# Design review: a minibinder for a TIGR00725 family protein

The starting design is a 66-residue minibinder that lays one strand and one helix against a TIGR00725 family protein from candidate-phylum bacteria. Structures and outcomes are computed, not measured, so every statement about binding is a prediction.

Target: MAKLPPHAQYPYQICVSGAAKGTTVKYAHNLAEQAGKRIAERGHITLTGSTTGLPDYAAGGAKQVGGVSIGFSPASSRRDHVKSYQLPTKNYDSILCTGFDYTGRDLLLIRSADAVVMIGGRIGTLQEFAVAFEEKTPIGIVAGSGGVSDSIKEVLKAAKRNRHTVLFNDDPAKLVDDLIKILDKKYKE

Starting design: MIEIDLDKELSEEERRKAIDFTSMEVKFNADGSFSFTAFDKDDDFVTFTGKEFKKTFRAILKLKLR

Folding the sequences together gives this model.
């Protein structure tokens, strides 16, 4: 069910971040799909960058169980999204066309999320991690998903930063559940 | 064109027009506010304006999910 009950707490907006292309998509697409599916099963909203690859698998996972999937597009319009950027539309209840290209889109996407799940990924995924970390947004890393996700502990060590919530789990459903527990604590007071 | 102030209670017409949007376009206004123009499948549209991006976006989603 995609609608709020009248007395429900805010549905959380949970971003799934990962690479649009490359070998990380081939190896981690099932993990992304499971993450999106679990977000939806828990009654929460899946946010992605509306790109191909891991974000689209997460959006698809959410839709498999009737969840809400919202895409943040770098394009200025739906026409531009499809024609200029050649980005998918199938797995989205709505696409927010930011007009700020990929890097500006990432800031709006991450700053709109209550939590971020990170899977595999390359440099763009690392940017999304950095924004979430600086915003103190809870981050869950799918351990063993490859790419930049498997280097996050080294990045934090080099930056001498380890005081924010960053969770690691190889099971995306458990990771989503643990993030929700953190959010429940935060918003239940 | 309908301009919706999300800080006010919406009329029934405004609520009806807020349903089934499939895309949105955002504009950053000179006064620092944001305007979200939401389009339905027939390209009819409604514009929402708010001062804070995340708060405005979340309020729009509540209308869609209602």

Binder residues 22–26 pair through their backbone with target Ile95 and Cys97. The binder's second helix rests Phe53, Phe57, Leu61 and Leu65 on a hydrophobic target surface that includes Ile45, Val68, Ile70, Phe72, Leu96 and Leu108. All edits are to the binder, and each variant is compared with the working design, the best so far.

## 1. Arg58→Glu + Lys64→Arg

Arg58 contacts target Tyr10, hydrogen-bonds to the Pro11 backbone and forms a salt bridge with Asp114. Lys64 touches target Asp93. The variant is predicted to bind worse than the working design and has no reliable pose. Placing an acid beside target Asp114 is the likelier cause, since the other edit preserves charge.

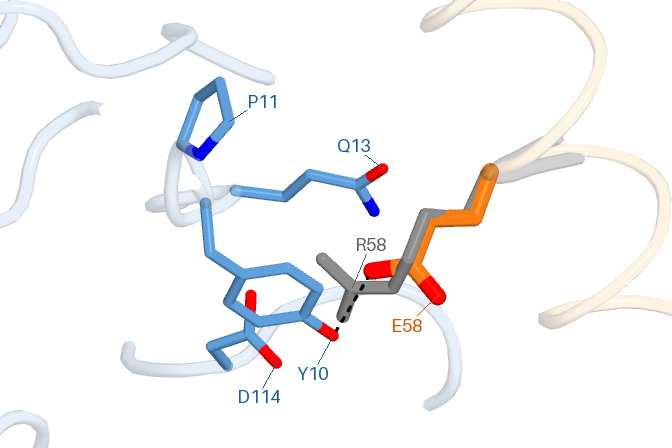
Arg58→Glu near target Tyr10, Pro11 and Asp114, with the old side chain gray, the new one orange and target residues blue. Here and below, any dashes link polar atoms that lie close in one sampled model; the discussion ignores those that don't recur across predictions.

## 2. Phe21→Val + Glu25→Asp

Phe21 rests against target Ser94, and Glu25 against target Ser76 and Ser77. Together the edits make a poorer predicted binder, whose placement is uncertain. Both side chains shorten and may no longer reach their partners.

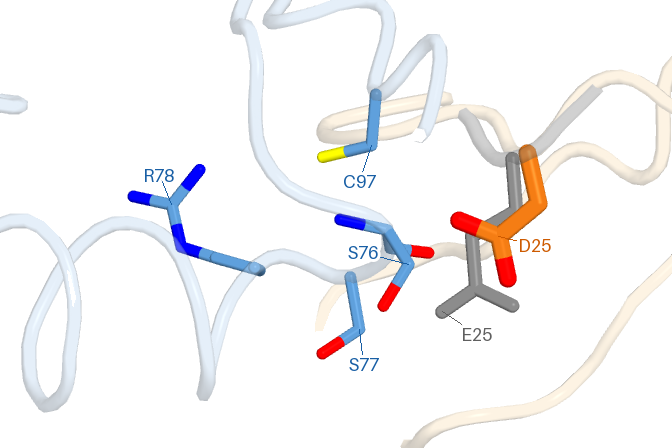
Glu25→Asp near target Ser76, Ser77 and Arg78.

## 3. Leu61→Phe + Leu65→Phe

Leu61 touches target Ile70, while Leu65 covers target Ile45 and Val68. With both rings in place, the binder is expected to bind worse, and no dependable pose emerges. The edits keep the surface hydrophobic, so bulk or shape is the probable obstacle.

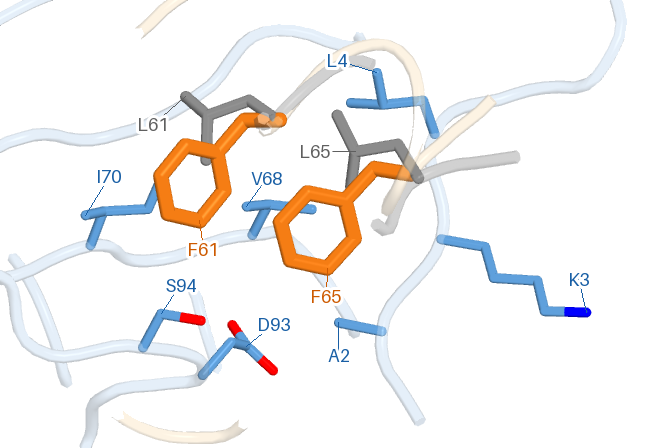
Leu61→Phe + Leu65→Phe near target Val68, Ile70 and Asp93.

## 4. Phe57→Gly + Arg66→Lys

Phe57 nestles among target Ile70, Phe72, Leu96 and Ser112, whereas Arg66 only grazes target Lys3. Predicted affinity is severely compromised, and the pose is unresolved. Glycine probably explains this, as it removes a central ring and tends to destabilize helices.

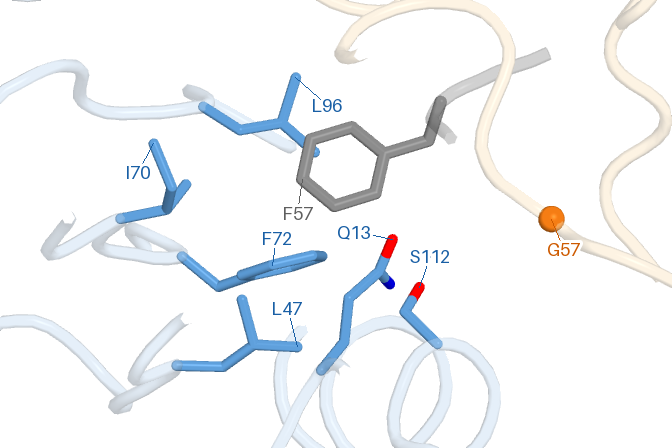
Phe57→Gly laid onto the earlier design's pose, near target Ile70, Phe72, Leu96 and Ser112.

## 5. Thr22→Glu + Met24→Leu + Arg58→Lys

Thr22 makes backbone hydrogen bonds with target Arg78 and Ile95. Met24 pairs with the target strand and touches its Leu96, and Arg58 bridges to target Asp114. According to the prediction, this variant binds about as well as the working design, which is retained.

Glu22 forms a salt bridge with target Arg78, and Leu24 keeps methionine's contacts. Lys58 still bridges to target Asp114 but loses the Pro11 bond, and binder Phe57 leaves target Ile70. Gains and losses may cancel.

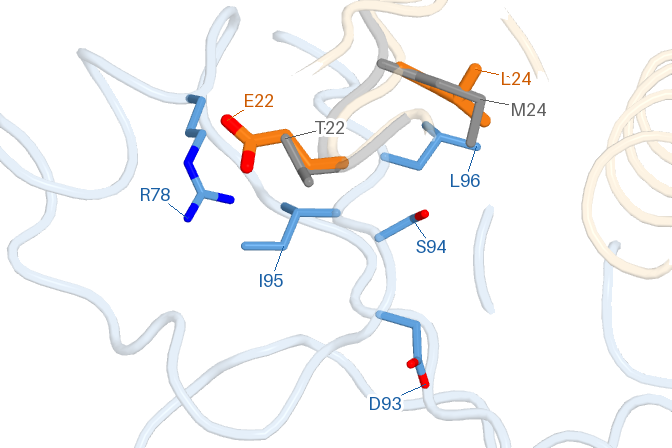
Thr22→Glu + Met24→Leu near target Arg78, Ile95 and Leu96.

## 6. Phe21→Leu + Lys54→Arg + Leu65→Phe

Phe21 touches target Ser94, Lys54 meets target Ser112 and Asp114, and Leu65 covers target Ile45 and Val68. The edits yield a weaker predicted binder without a trustworthy pose. Phe65 also appears in variant 3, which hints at a poor fit, but neither variant isolates it.

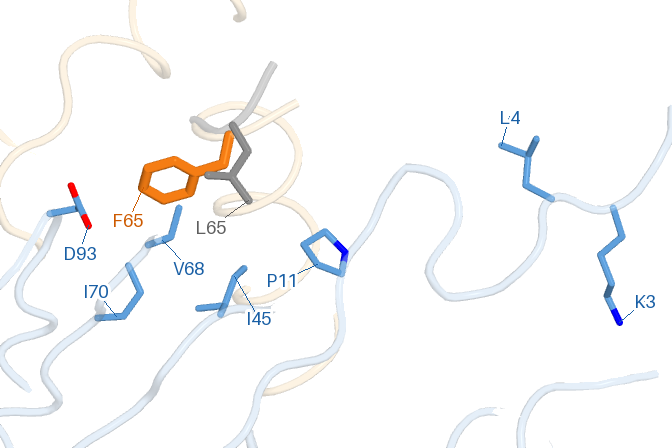
Leu65→Phe near target Ile45, Val68 and Ile70.

## 7. Phe21→Leu + Leu61→Gln

The old side chains touch target Ser94 and Ile70, respectively. This variant is expected to bind far worse and cannot be placed with confidence. A polar amide against target Ile70 is a plausible cost, possibly compounded by losing the ring at binder position 21.

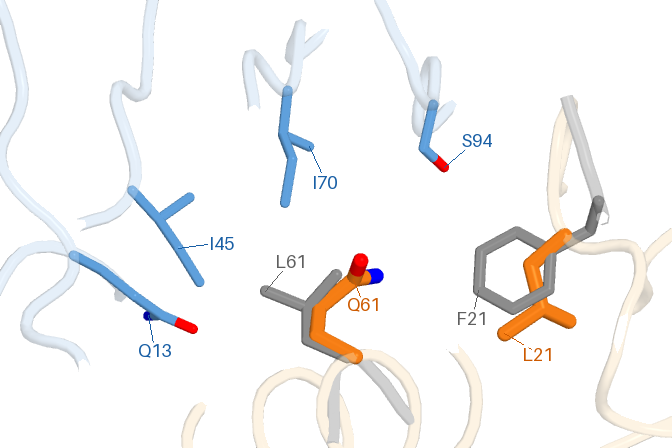
Phe21→Leu + Leu61→Gln near target Ile45, Ile70 and Ser94.

## 8. Lys54→Leu + Arg58→Lys

Both original residues form salt bridges with target Asp114. Modeled affinity drops sharply, and no reliable pose remains. Because Lys58 is tolerated in variant 5, suspicion falls on Leu54, which can neither pair with a charge nor donate a side-chain hydrogen bond.

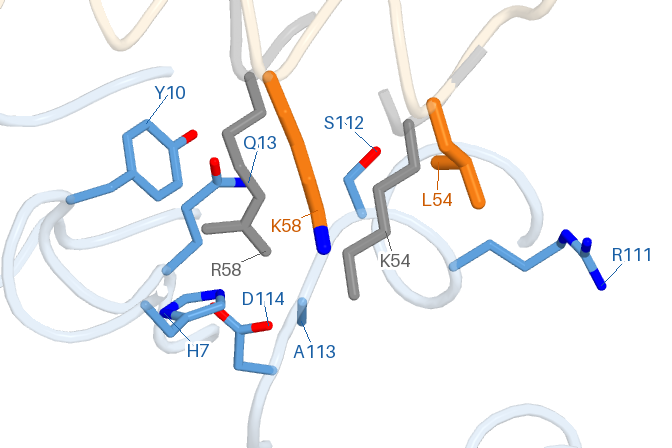
Lys54→Leu + Arg58→Lys near target Tyr10, Ser112 and Asp114.

## 9. Thr22→Ile + Met24→Leu

Thr22 bonds through the backbone to target Arg78 and Ile95, and Met24 lies against target Leu96. The prediction has this variant binding better, so it becomes the working design.

Ile22 leans on target Arg78 and adds a backbone hydrogen bond with Ser94, while Leu24 preserves the earlier contacts. Isoleucine favors strands and may suit the hydrocarbon stem of arginine. Leu24 also appears in the neutral variant 5, which points toward Ile22 without proving its role.

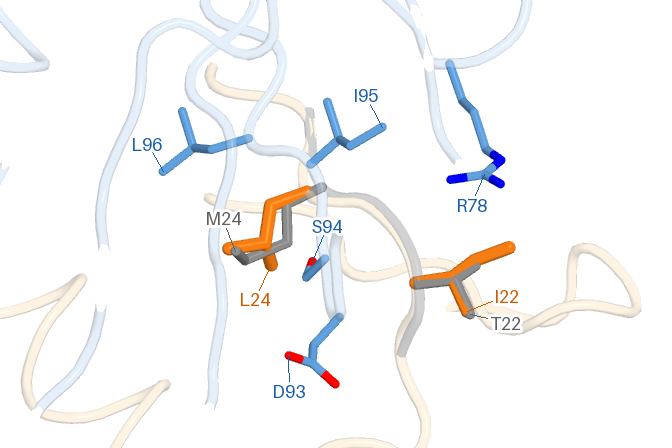
Thr22→Ile + Met24→Leu near target Arg78, Ser94, Ile95 and Leu96.

## 10. Phe53→Tyr + Leu65→Glu

Phe53 touches target Phe72, Leu96 and Leu108, and Leu65 covers target Ile45 and Val68. Relative to the working design, the edits make a poorer predicted binder.

Tyr53 hydrogen-bonds to target Ser112 and the Leu108 backbone but leaves Phe72 and Leu96. Glu65 trades its hydrophobic partners for target Pro11. The new bonds apparently do not repay the lost nonpolar contact.

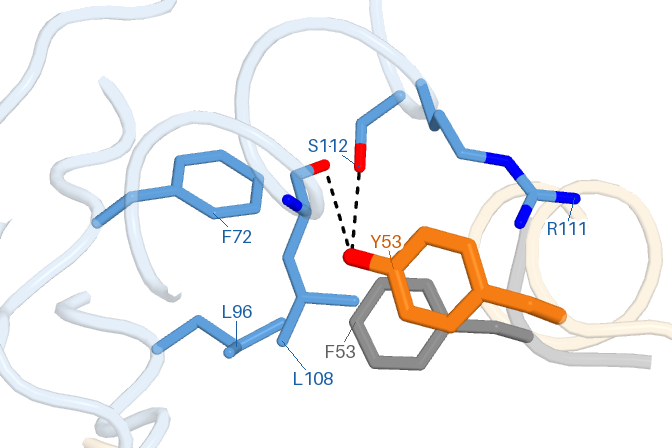
Phe53→Tyr near target Phe72, Leu96, Leu108 and Ser112.

## 11. Ile22→Lys + Leu24→Tyr + Glu25→Trp

These strand residues touch target Arg78, Leu96 and the Ser76–Ser77 loop, respectively. With the edits in place, binding is expected to be much weaker, and the pose is uncertain. Lysine may repel target Arg78, and the large rings may obstruct strand pairing.

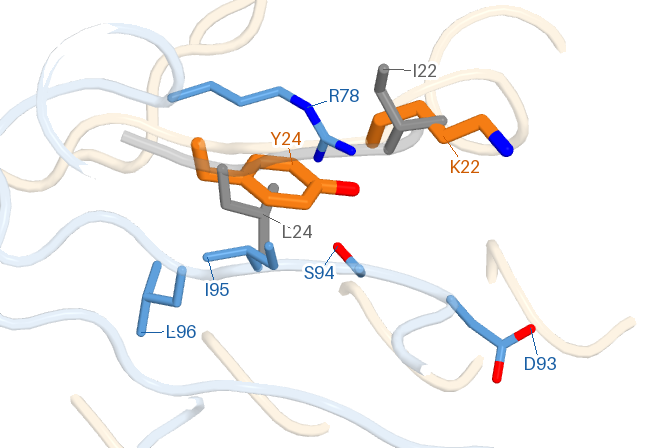
Ile22→Lys + Leu24→Tyr near target Arg78, Ile95 and Leu96.

## 12. Phe21→Val + Leu24→Gln

Phe21 touches target Ser94, and Leu24 lies against target Leu96 within the strand pairing. Predicted affinity falls steeply, with no dependable pose. Glutamine likely suits that nonpolar neighbor poorly, though Val21, also in variant 2, may contribute.

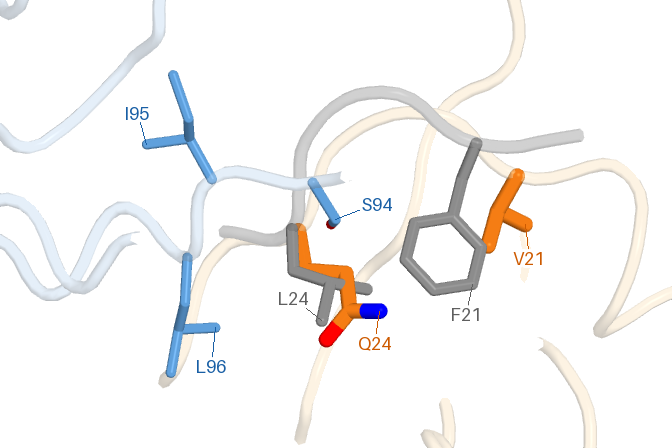
Phe21→Val + Leu24→Gln near target Ser94, Ile95 and Leu96.

## 13. Leu6→Met + Arg16→Ala + Val26→Leu

Leu6 and Arg16 have no steady target contact. Val26 touches target Leu96 and pairs with the Cys97 backbone. The variant is predicted to bind better, and all its edits enter the working design.

Leu26 keeps the pairing and reaches target Thr98 instead of Leu96. Its extra length may help, but Met6 and Ala16, still away from the interface, could act through the fold. Some contacts lapse, including binder Phe53 with target Phe72, so contacts alone do not explain the gain.

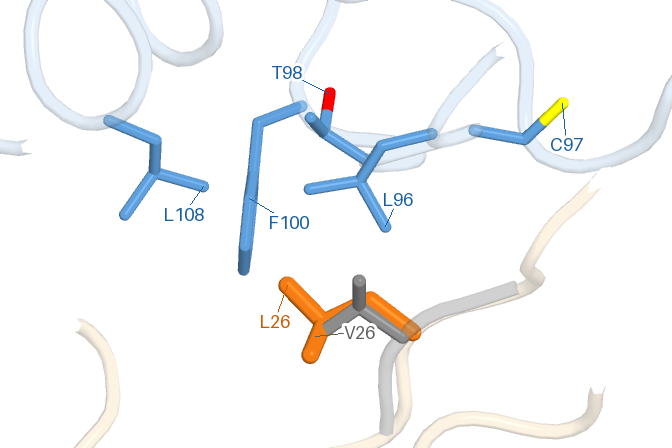
Val26→Leu near target Leu96, Cys97 and Thr98.

## 14. Phe28→Val + Leu61→Ile

Phe28 makes no lasting target contact, and Leu61 now touches target Tyr10 and Ile70. The pair makes a better predicted binder and is carried forward.

Val28 meets target Phe100, Ile61 keeps leucine's partners, and binder Phe53 and Phe57 regain target Phe72 and Ile70, respectively. The branched side chains may let the hydrophobic face settle more closely, though their contributions cannot be separated.

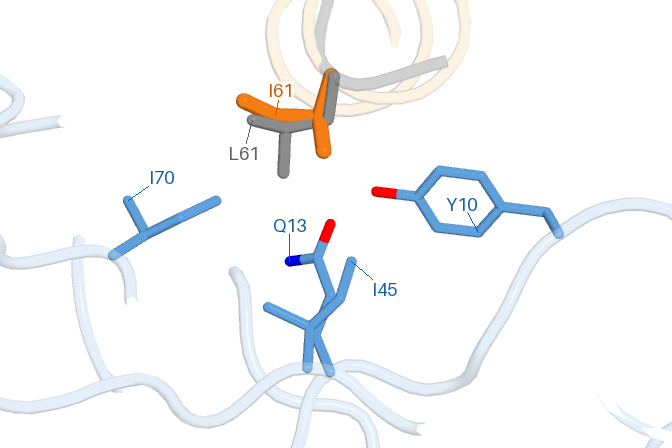
Leu61→Ile near target Tyr10, Ile45 and Ile70.

## 15. Phe53→Met + Lys64→Arg

Phe53 spans target Phe72, Leu96 and Leu108, and Lys64 touches target Asp93. This variant is expected to bind worse than the working design.

Met53 retains only target Leu108, and Arg64 merely brushes target Asp93 and Ser94. Binder Lys54 and Arg58 gain hydrogen bonds to the target backbone, but these evidently fall short. A flexible chain may fill position 53 less well than a ring.

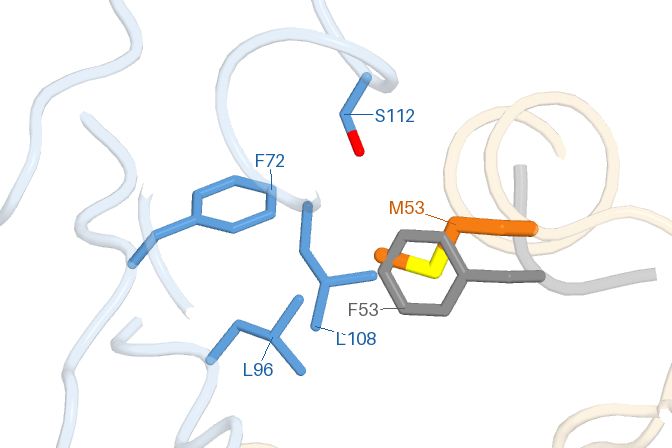
Phe53→Met near target Phe72, Leu96 and Leu108.

## 16. Thr49→Val + Phe57→Tyr

Thr49 has no steady target contact, while Phe57 sits against target Ile70, Phe72 and Leu96. Modeled affinity improves, and both edits join the working design.

Tyr57 keeps target Phe72 and Leu96, exchanges Ile70 for Ser112, and hydrogen-bonds to Gln13. Binder Lys54 gains a bond to the target Arg111 backbone, although some contacts fade, including binder Val28 with target Phe100. A ring that also finds a polar partner plausibly explains the gain, but Val49, still off the interface, might stabilize its own strand.

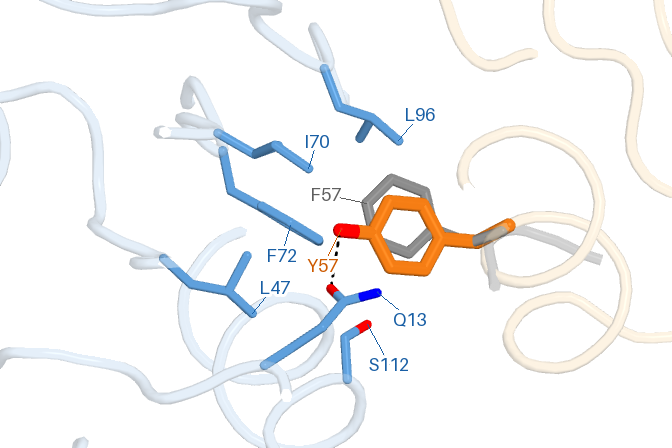
Phe57→Tyr near target Gln13, Phe72, Leu96 and Ser112.

## 17. Ile22→Ala + Leu65→Tyr

Ile22 leans on target Arg78, and Leu65 covers target Ile45 and Val68. The prediction puts this variant's binding below that of the working design.

Ala22 keeps its backbone pairing but loses target Arg78. Tyr65 hydrogen-bonds to target Ser94 and leaves Ile45, while binder Phe21 loses Ser94. Reduced side-chain contact at either edited site could be responsible.

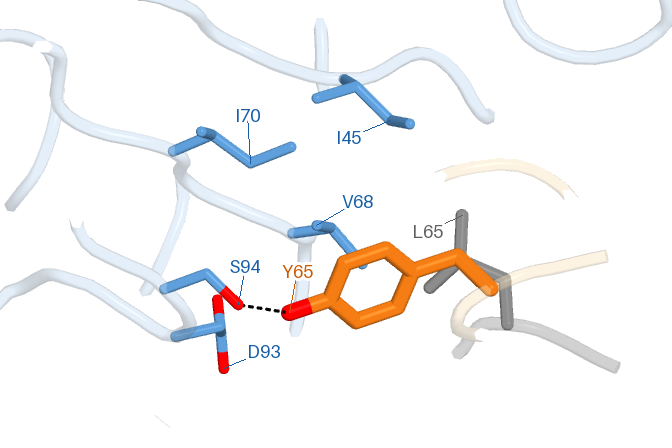
Leu65→Tyr near target Ile45, Val68 and Ser94.

## The final design

Variant 16 is the best overall, with a confidently modeled interface and far better predicted binding than the start. It carries Leu6→Met + Arg16→Ala + Thr22→Ile + Met24→Leu + Val26→Leu + Phe28→Val + Thr49→Val + Phe57→Tyr + Leu61→Ile.

Final sequence: MIEIDMDKELSEEERAKAIDFISLELKVNADGSFSFTAFDKDDDFVTFVGKEFKKTYRAIIKLKLR

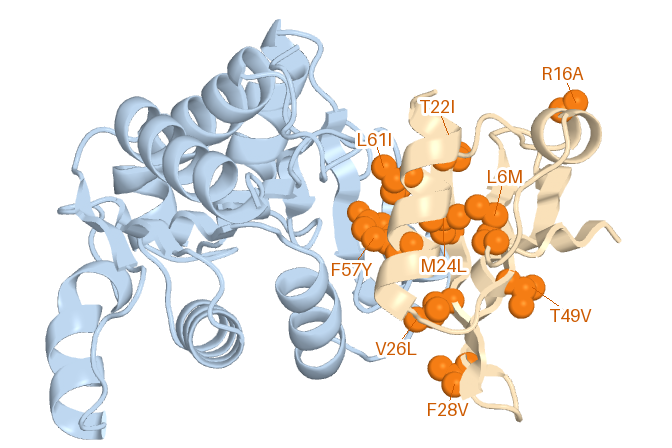
The final complex, with the target pale blue, the binder pale orange and side chains that differ from the start as orange spheres.

## What this target wants

The predictions favor a binder strand paired with target Ile95 and Cys97 and carrying aliphatic side chains: Ile22 against target Arg78, Leu24 against Leu96, and Leu26 against Thr98 and Phe100. Binder Phe21 and Glu25 are best retained, since every variant replacing either fares worse.

On the helix, they favor Phe53 by target Leu108 and Tyr57 over target Phe72 and Leu96, its hydroxyl reaching Gln13. Ile61 and Leu65 suit the target's Ile70, Ile45 and Val68. Positive side chains at binder positions 54 and 58 suit the backbone and acidic Asp114 of the target's 111–114 stretch.

The predictions disfavor polar or aromatic replacements at binder positions 24, 61 and 65, lysine or alanine at 22, leucine at 54, glycine at 57 and an acid at 58. Every variant combines edits, so these preferences are inferences. Added hydrogen bonds alone do not ensure better predicted binding, and they appear most useful when the hydrophobic face stays well filled.